# Single replacements in a minibinder against a bacterial ACT domain-containing protein

The target is a bacterial ACT domain-containing protein, or possibly one domain of it: MTKYAVKQLSVFLENRRGRLADVAKVLAEAGINIRALFLADSSEFGILRLVVNNPEKAKAVLISKGFAANETDVFAVEVEDKPGGFYSVIKILAENGIDVEYTYAYAGASHTAILFFKVKNEDFSKALKLLEESGHKLIEAAKFYE

The starting design is a 78-residue minibinder: MKLYFESAYDPYDDIYSVAYSSDEEQTTWYAAGITSDKELVKEILDKLNKAEPKSYKEVKDLLEEYDGDDFELFEYEE

Folding the sequences together gives this model.
Amino acid sequence: MTKYAVKQLSVFLENRRGRLADVAKVLAEAGINIRALFLADSSEFGILRLVVNNPEKAKAVLISKGFAANETDVFAVEVEDKPGGFYSVIKILAENGIDVEYTYAYAGASHTAILFFKVKNEDFSKALKLLEESGHKLIEAAKFYE
Amino acid sequence: MKLYFESAYDPYDDIYSVAYSSDEEQTTWYAAGITSDKELVKEILDKLNKAEPKSYKEVKDLLEEYDGDDFELFEYEE
Repeated sequence: MTKYAVKQLSVFLENRRGRLADVAKVLAEAGINIRALFLADSSEFGILRLVVNNPEKAKAVLISKGFAANETDVFAVEVEDKPGGFYSVIKILAENGIDVEYTYAYAGASHTAILFFKVKNEDFSKALKLLEESGHKLIEAAKFYE
Repeated sequence: MKLYFESAYDPYDDIYSVAYSSDEEQTTWYAAGITSDKELVKEILDKLNKAEPKSYKEVKDLLEEYDGDDFELFEYEE
């Protein structure tokens, strides 16, 4: 269970002019590798979702530079990078009443993609169990950390 | 100096930020902390706006009482 809980950072990008570049610079100077990212644009703010190799250090350095950063759990599923790959995961979750708050994809090994999913905390364990029982490949969180 | 206070909301992670700015145009914001409690955000903003702190240290001092399970106060030096 907890081995599949990937620590994601969510960073509020207030005053968006130049702030994404500032985040990238802070992480680069701290020696932090970005494994996946997603920029969600809201009406007044961008929210940058990051999977990094050292989430505790990343959060600390971003906060030290004035950014609001929150940690949350997501899970990662490796799927074939072909038609129906995403649907095969979403269908299981939808049929079992699990709402996906957001999802994003990152390139995997040859012909695969890694899908990250945020679900409500109360649904997290159920989602993992359903996907594992269906034969989907869950990725252990440690694979994203050095 | 005059400080300005606002909150931003992440509806998917259900998290509010509390931020302040010393910029009259309010174009640069710094995070004071985060919470999932909407009513606490309202209480904190009301307190800050009424107290009118004049420095970042005063903001931190006013918010120390909230630091805990429901509000994560951020630490940094100017």

All structures here are computed, and each effect reflects a prediction model's assessment of the interface rather than a measurement.

## Asp13Arg

The first candidate, Asp13Arg, is predicted to weaken binding severely. In the starting design, this loop aspartate forms a salt bridge with the target's Arg49, hydrogen bonds to its Ser10 and Tyr102, and rests against its Thr72. With arginine, the binder cannot be placed reliably, so we have no new contacts to read. A long, positive side chain probably both crowds this polar site and repels Arg49. The starting design remains the running best.

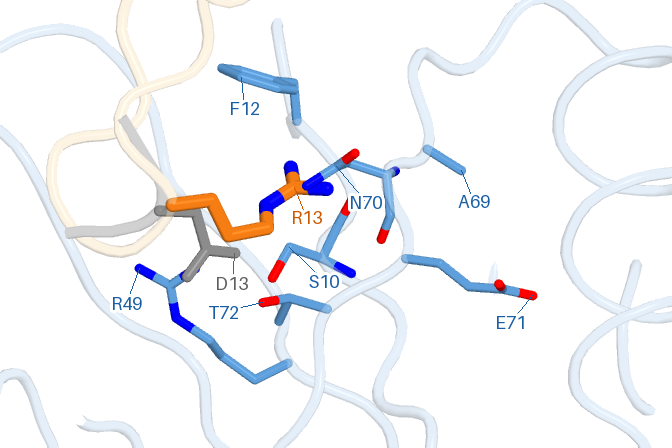
Asp13Arg laid onto the earlier design's pose, with the old side chain gray, the new one orange, and target residues including Ser10, Arg49 and Thr72 blue. Only one of the repeated predictions is pictured each time, with dashes for its possible hydrogen bonds; a bond that most other predictions lack is treated as absent in the text.

## Phe74Leu

Phe74Leu also weakens predicted binding, though less drastically. The binder's Phe74 sits in a loop and lies against Ile63 and Ala68 of the target, and leucine reaches the same residues. The smaller, branched side chain may cover that patch less well than a flat ring. A new backbone hydrogen bond from the binder's Gln26 to the target's Arg16 does not make up the difference.

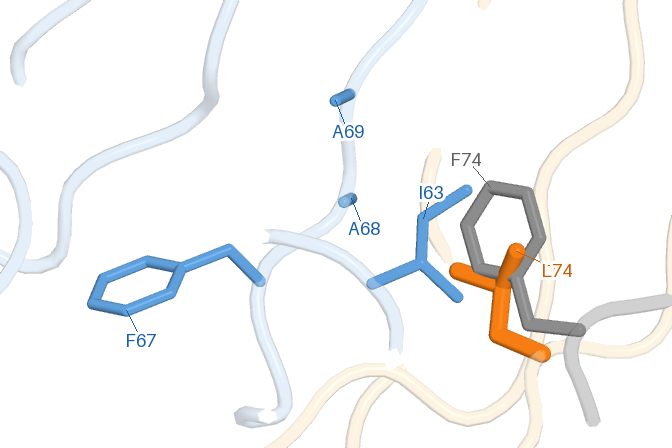
Phe74Leu beside target residues Ile63, Phe67, Ala68 and Ala69.

## Ser17Ala

With Ser17Ala, binding is predicted to strengthen. Position 17, on the binder's second strand, touches the target's Phe12 as either serine or alanine. The serine makes no hydrogen bond to the target, so the likely gain comes from removing a hydroxyl that is costly to bury against an aromatic ring. Ala17 is carried forward in the new running best.

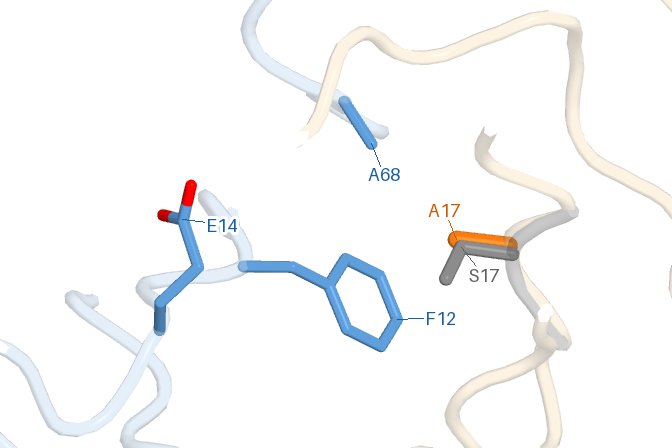
Ser17Ala with the target's Phe12, Glu14 and Ala68.

## Glu75Arg

Glu75Arg leaves predicted binding about where it was. The glutamate, in a binder loop, only grazes the target's Ile63, and arginine finds no lasting partner. Charge seems to matter little at a position so loosely engaged, and the replacement is not kept.

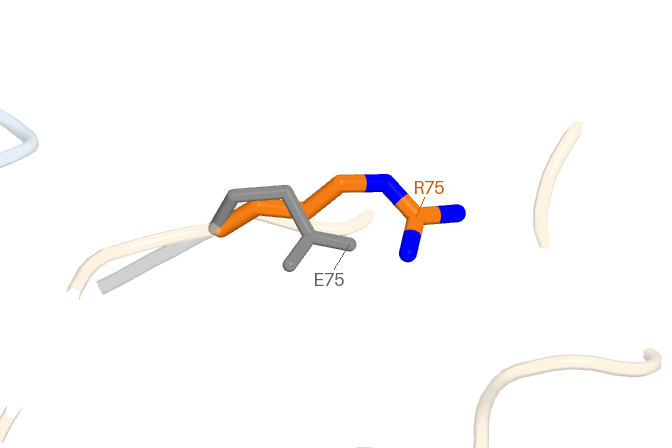
Glu75Arg, with no target residue near enough to draw.

## Tyr12Thr

Weaker binding is predicted for Tyr12Thr. The binder's loop residue Tyr12 leans on the target's Glu101 and Tyr102. Threonine still touches both, but the neighboring binder residue Asp13 loses contact with the target's Thr72. The large ring plausibly offers more surface and helps hold the loop where Asp13 fits best. Tyrosine stays.

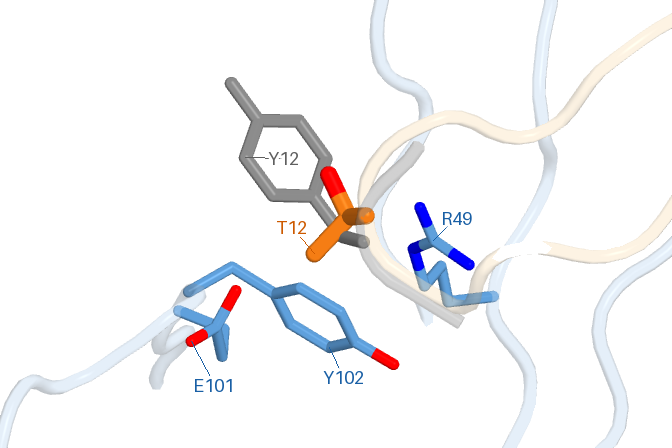
Tyr12Thr near the target's Arg49, Glu101 and Tyr102.

## Ile34Phe

The Ile34Phe candidate is expected to bind far more weakly than the running best. Ile34, on the binder's third strand, sits against the target's Asn70. With phenylalanine there is no trustworthy arrangement of the complex, so any explanation is tentative. The rigid ring may be too large for the space, and the strand also loses a β-branched residue well suited to it.

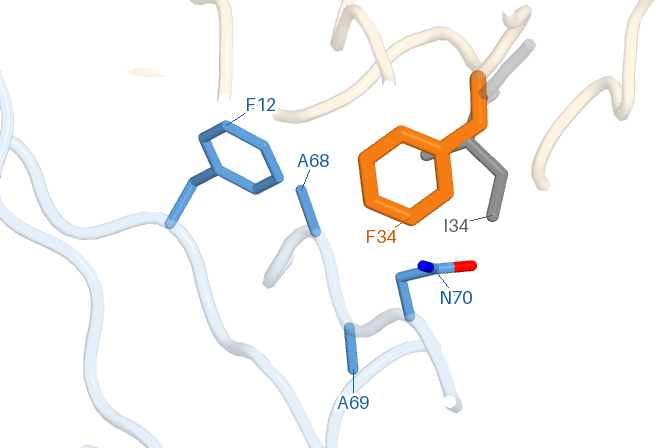
Ile34Phe with target residues Phe12, Ala68, Ala69 and Asn70.

## Phe74His

Phe74His is predicted to strengthen binding greatly. Histidine preserves the packing against the target's Ile63 and Ala68 and adds a hydrogen bond to the backbone of its Ala69. Nearby, packing against the target's Ser64 passes from the binder's Tyr76 to its Glu77.

Taken with the leucine result, this suggests that the site favors a flat ring, especially one with a polar edge that can satisfy an exposed backbone group. His74 joins Ala17 in the running best.

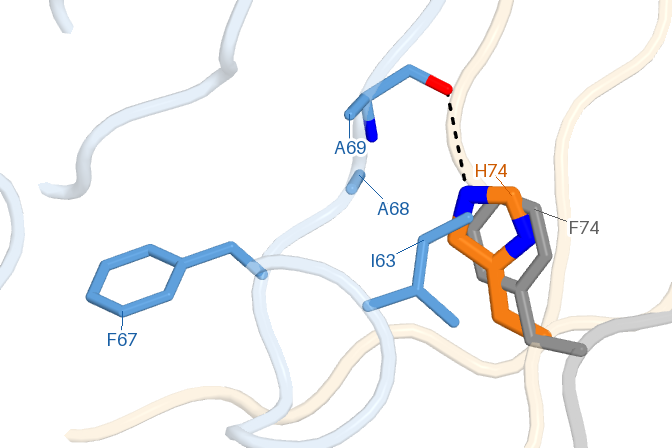
Phe74His beside the target's Ile63, Phe67, Ala68 and Ala69.

## Tyr30Lys

Predicted binding is essentially unchanged by Tyr30Lys. At this position on the binder's third strand, tyrosine and lysine alike only brush the target's Lys65 and Gly66. The adjacent binder loop adjusts: Trp29 gains contact with the target's Ala68 but loses its backbone hydrogen bond to the target's Glu14, and Thr28 loses its hydrogen bond to the target's Arg16. These changes either offset one another or count for little, and Tyr30 is retained.

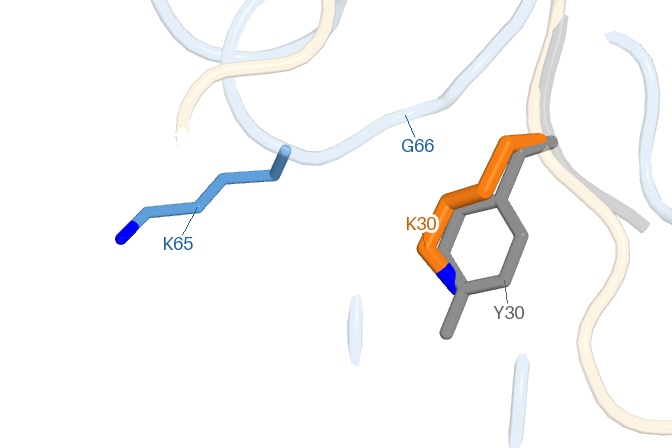
Tyr30Lys next to target residues Lys65 and Gly66.

## Glu6Arg

Glu6Arg makes no appreciable difference to modelled binding. Neither side chain engages the target consistently from this spot on the binder's first strand. The hydrogen bond between the binder's Thr28 and the target's Arg16 again disappears without evident cost, which suggests that it contributes little. The running best keeps Glu6.

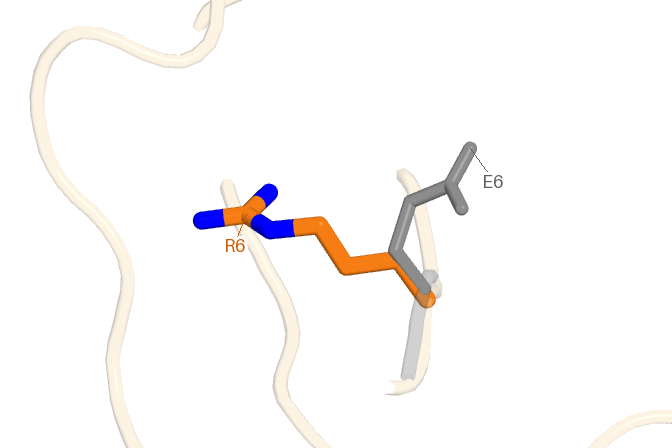
Glu6Arg, with no target residue within drawing range.

## Ile15Thr

Ile15Thr is predicted to weaken binding. From the binder's second strand, Ile15 spans the target's Phe12 and Asn70, whereas threonine holds on to Asn70 alone. The binder's Ile34 now touches Phe12, but that apparently does not compensate. Threonine keeps the β-branch, so the missing ingredient is probably nonpolar bulk against the aromatic ring.

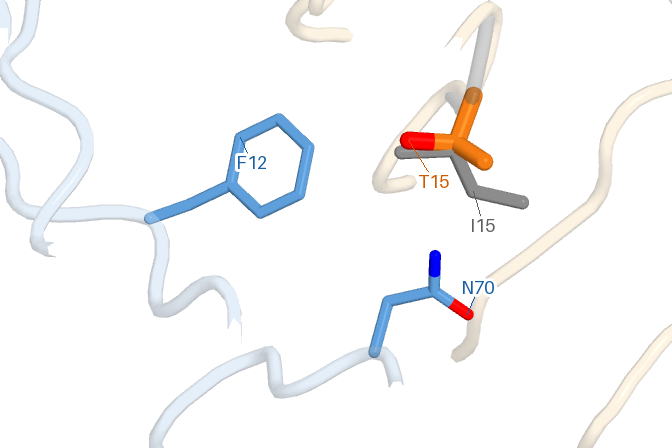
Ile15Thr with the target's Phe12 and Asn70.

## Ala31Tyr

For Ala31Tyr, the prediction is much weaker binding. Ala31, on the binder's third strand, makes a main-chain hydrogen bond with the target's Gly66 and nestles against its Ala68. Tyrosine retains both interactions, adds packing with the target's Phe12, Phe45 and Phe67, and hydrogen bonds to its Glu14. The binder's Tyr30 also settles against Gly66.

The binder's His74, however, now rests on the target's Ala69 without hydrogen bonding to its backbone. One reading is that making room for the ring shifts the surrounding interface. A longer list of contacts need not mean a better fit.

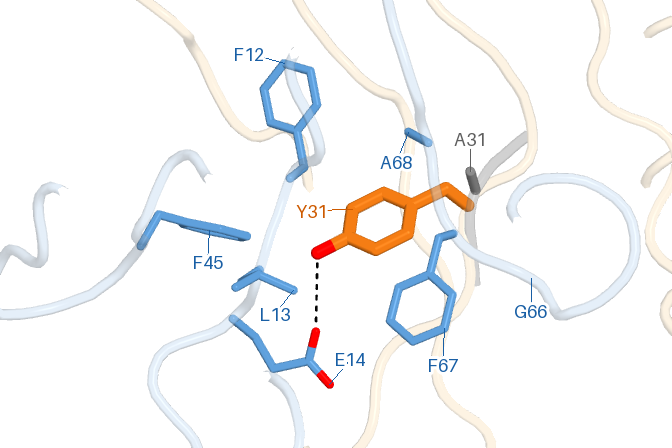
Ala31Tyr among target residues including Phe12, Glu14, Phe45, Gly66, Phe67 and Ala68.

## Ala31Arg

Ala31Arg likewise weakens predicted binding sharply. Arginine keeps the main-chain bond to the target's Gly66, lies against its Phe67 and Ala68, and forms a salt bridge with its Glu14. Here the binder's His74 keeps its hydrogen bond, and the contacts alone do not explain the loss. What tyrosine and arginine share is size, so the simplest inference is that this position needs a small side chain where the two backbones meet. Ala31 stays.

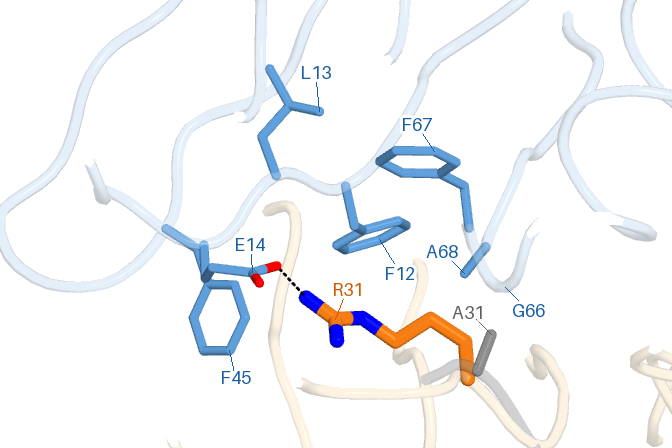
Ala31Arg with target residues including Glu14, Gly66, Phe67 and Ala68.

## Glu72Asp

Binding is predicted to weaken with Glu72Asp. Either acid in this binder loop forms a salt bridge with Lys59, on a target helix. Elsewhere, the binder's Thr27 and Ile34 gain packing with the target's Arg16 and Phe12, respectively, so no lost contact accounts for the result. Aspartate is a methylene shorter and may reach the lysine only with poorer geometry.

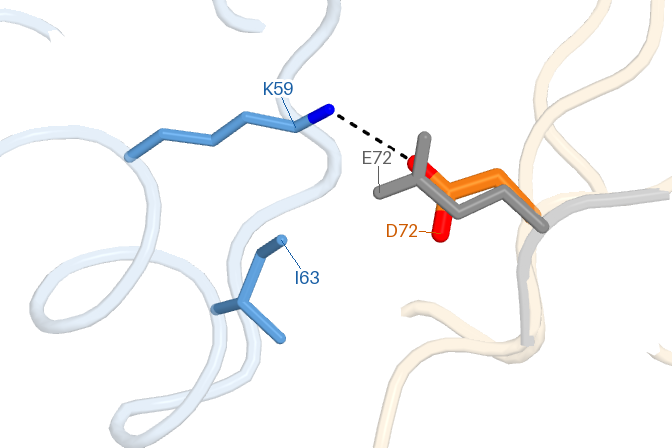
Glu72Asp near the target's Lys59 and Ile63.

## Tyr9Ala

Tyr9Ala gives a candidate with weaker predicted binding. Tyr9, on the binder's first strand, makes only glancing contact with the target's Phe12 and Phe45, and alanine is similarly marginal against Phe12 and the target's Ile47. Such faint contacts explain little. The tyrosine may instead support the strand that presents the binder's Ala8 and Asp10 to the target.

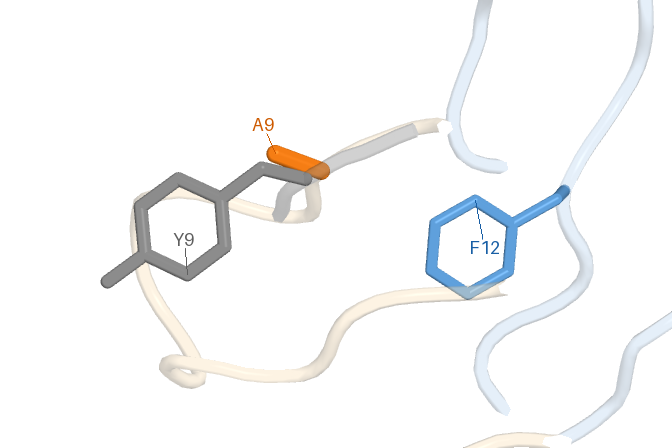
Tyr9Ala beside target residue Phe12.

## Glu77Asp

Glu77Asp has a roughly neutral predicted effect. Near the binder's C terminus, both residues rest against the target's Ser64 and share a main-chain hydrogen bond with it. A backbone interaction should depend little on side-chain length, which may be why the shortening that hurts at position 72 is tolerated here. The running best retains Glu77.

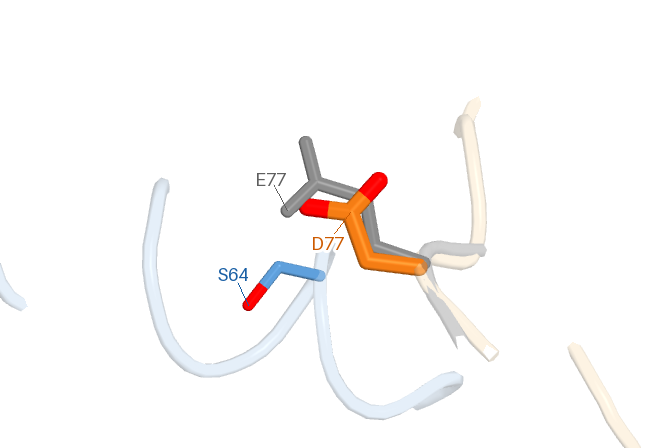
Glu77Asp with the target's Ser64.

## Asp13Asn

Asp13Asn is expected to weaken binding. Asparagine has nearly the shape of aspartate and preserves the hydrogen bonds to the target's Ser10 and Tyr102, along with the contact to its Thr72. Only the salt bridge to the target's Arg49 goes. This points to the negative charge itself as valuable, and it fits the much larger predicted penalty when arginine reverses that charge.

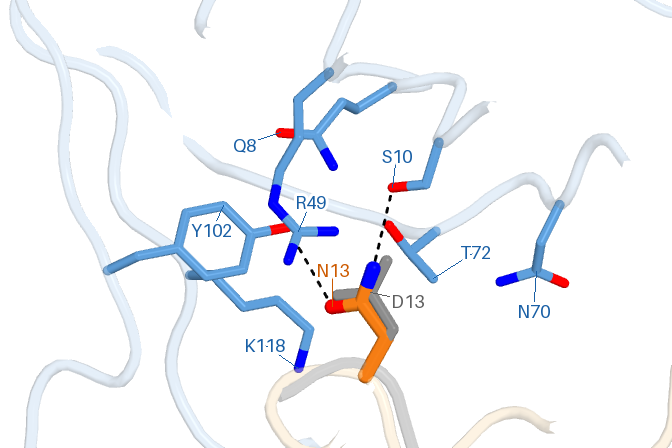
Asp13Asn among target residues including Ser10, Arg49, Thr72 and Tyr102.

## Ile15Glu

A large weakening of binding is predicted for Ile15Glu. Glutamate hydrogen bonds to the target's Asn70 but gives up isoleucine's packing against that residue and the target's Phe12. As with threonine, the binder's Ile34 picks up contact with Phe12 without rescuing the candidate. Both polar replacements lose the aromatic contact, and glutamate probably pays extra for partly burying a charge.

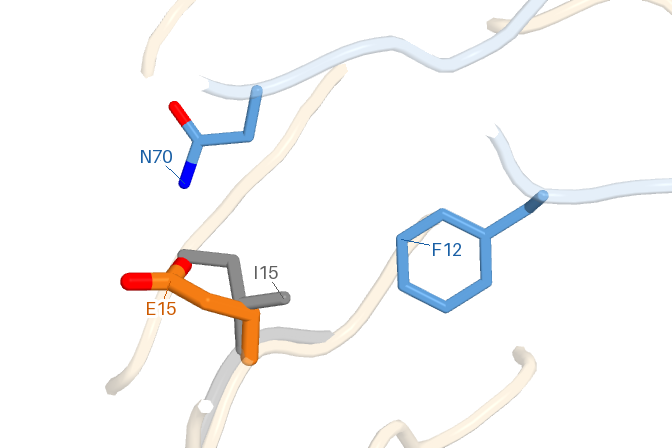
Ile15Glu next to target residues Phe12 and Asn70.

## The final design and what the target wants

The best design overall is Ser17Ala/Phe74His, which has a confidently modelled interface and is predicted to bind much more strongly than the starting design.

Its sequence is: MKLYFESAYDPYDDIYAVAYSSDEEQTTWYAAGITSDKELVKEILDKLNKAEPKSYKEVKDLLEEYDGDDFELHEYEE

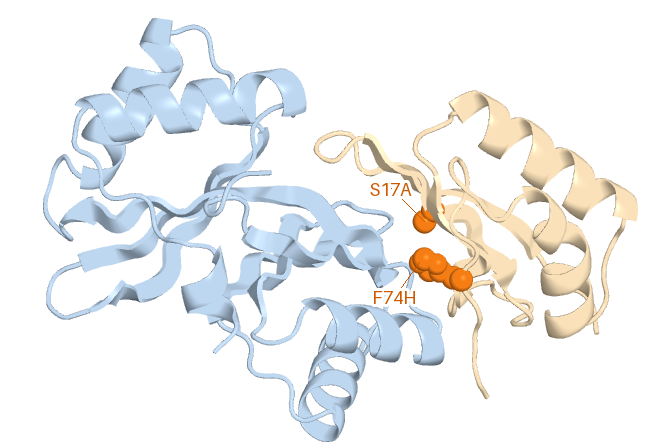
The whole final complex, with the target pale blue, the binder pale orange, and the Ser17Ala/Phe74His side chains as orange spheres.

The predictions favor a binder that covers the target's Phe12 and its neighbors with closely fitting nonpolar side chains. On the binder, that means isoleucine at 15 and alanine at 17, with isoleucine at 34 against the target's Asn70. Binder position 31 does best with a small residue, alanine, where its backbone pairs with the target's Gly66.

Around that patch, the predictions favor precisely placed polar groups. The binder's Asp13 supplies a negative charge to the target's Arg49, and its Glu72 suits the target's Lys59 better than a shorter acid does. At binder position 74, histidine combines ring packing with a hydrogen bond to the target's backbone and gives the largest predicted gain. The binder's Tyr9 and Tyr12 are both preferred to the smaller residues tried. Its Ala8 and Asp10 also contact the target, but their importance is untested.

The changes to avoid, by these predictions, are added bulk at binder positions 31 and 34, polarity at 15, leucine in place of the ring at 74, and loss or reversal of the charge at 13. The replacements tried at 6, 30, 75 and 77 make little predicted difference, so those positions appear to offer the most freedom.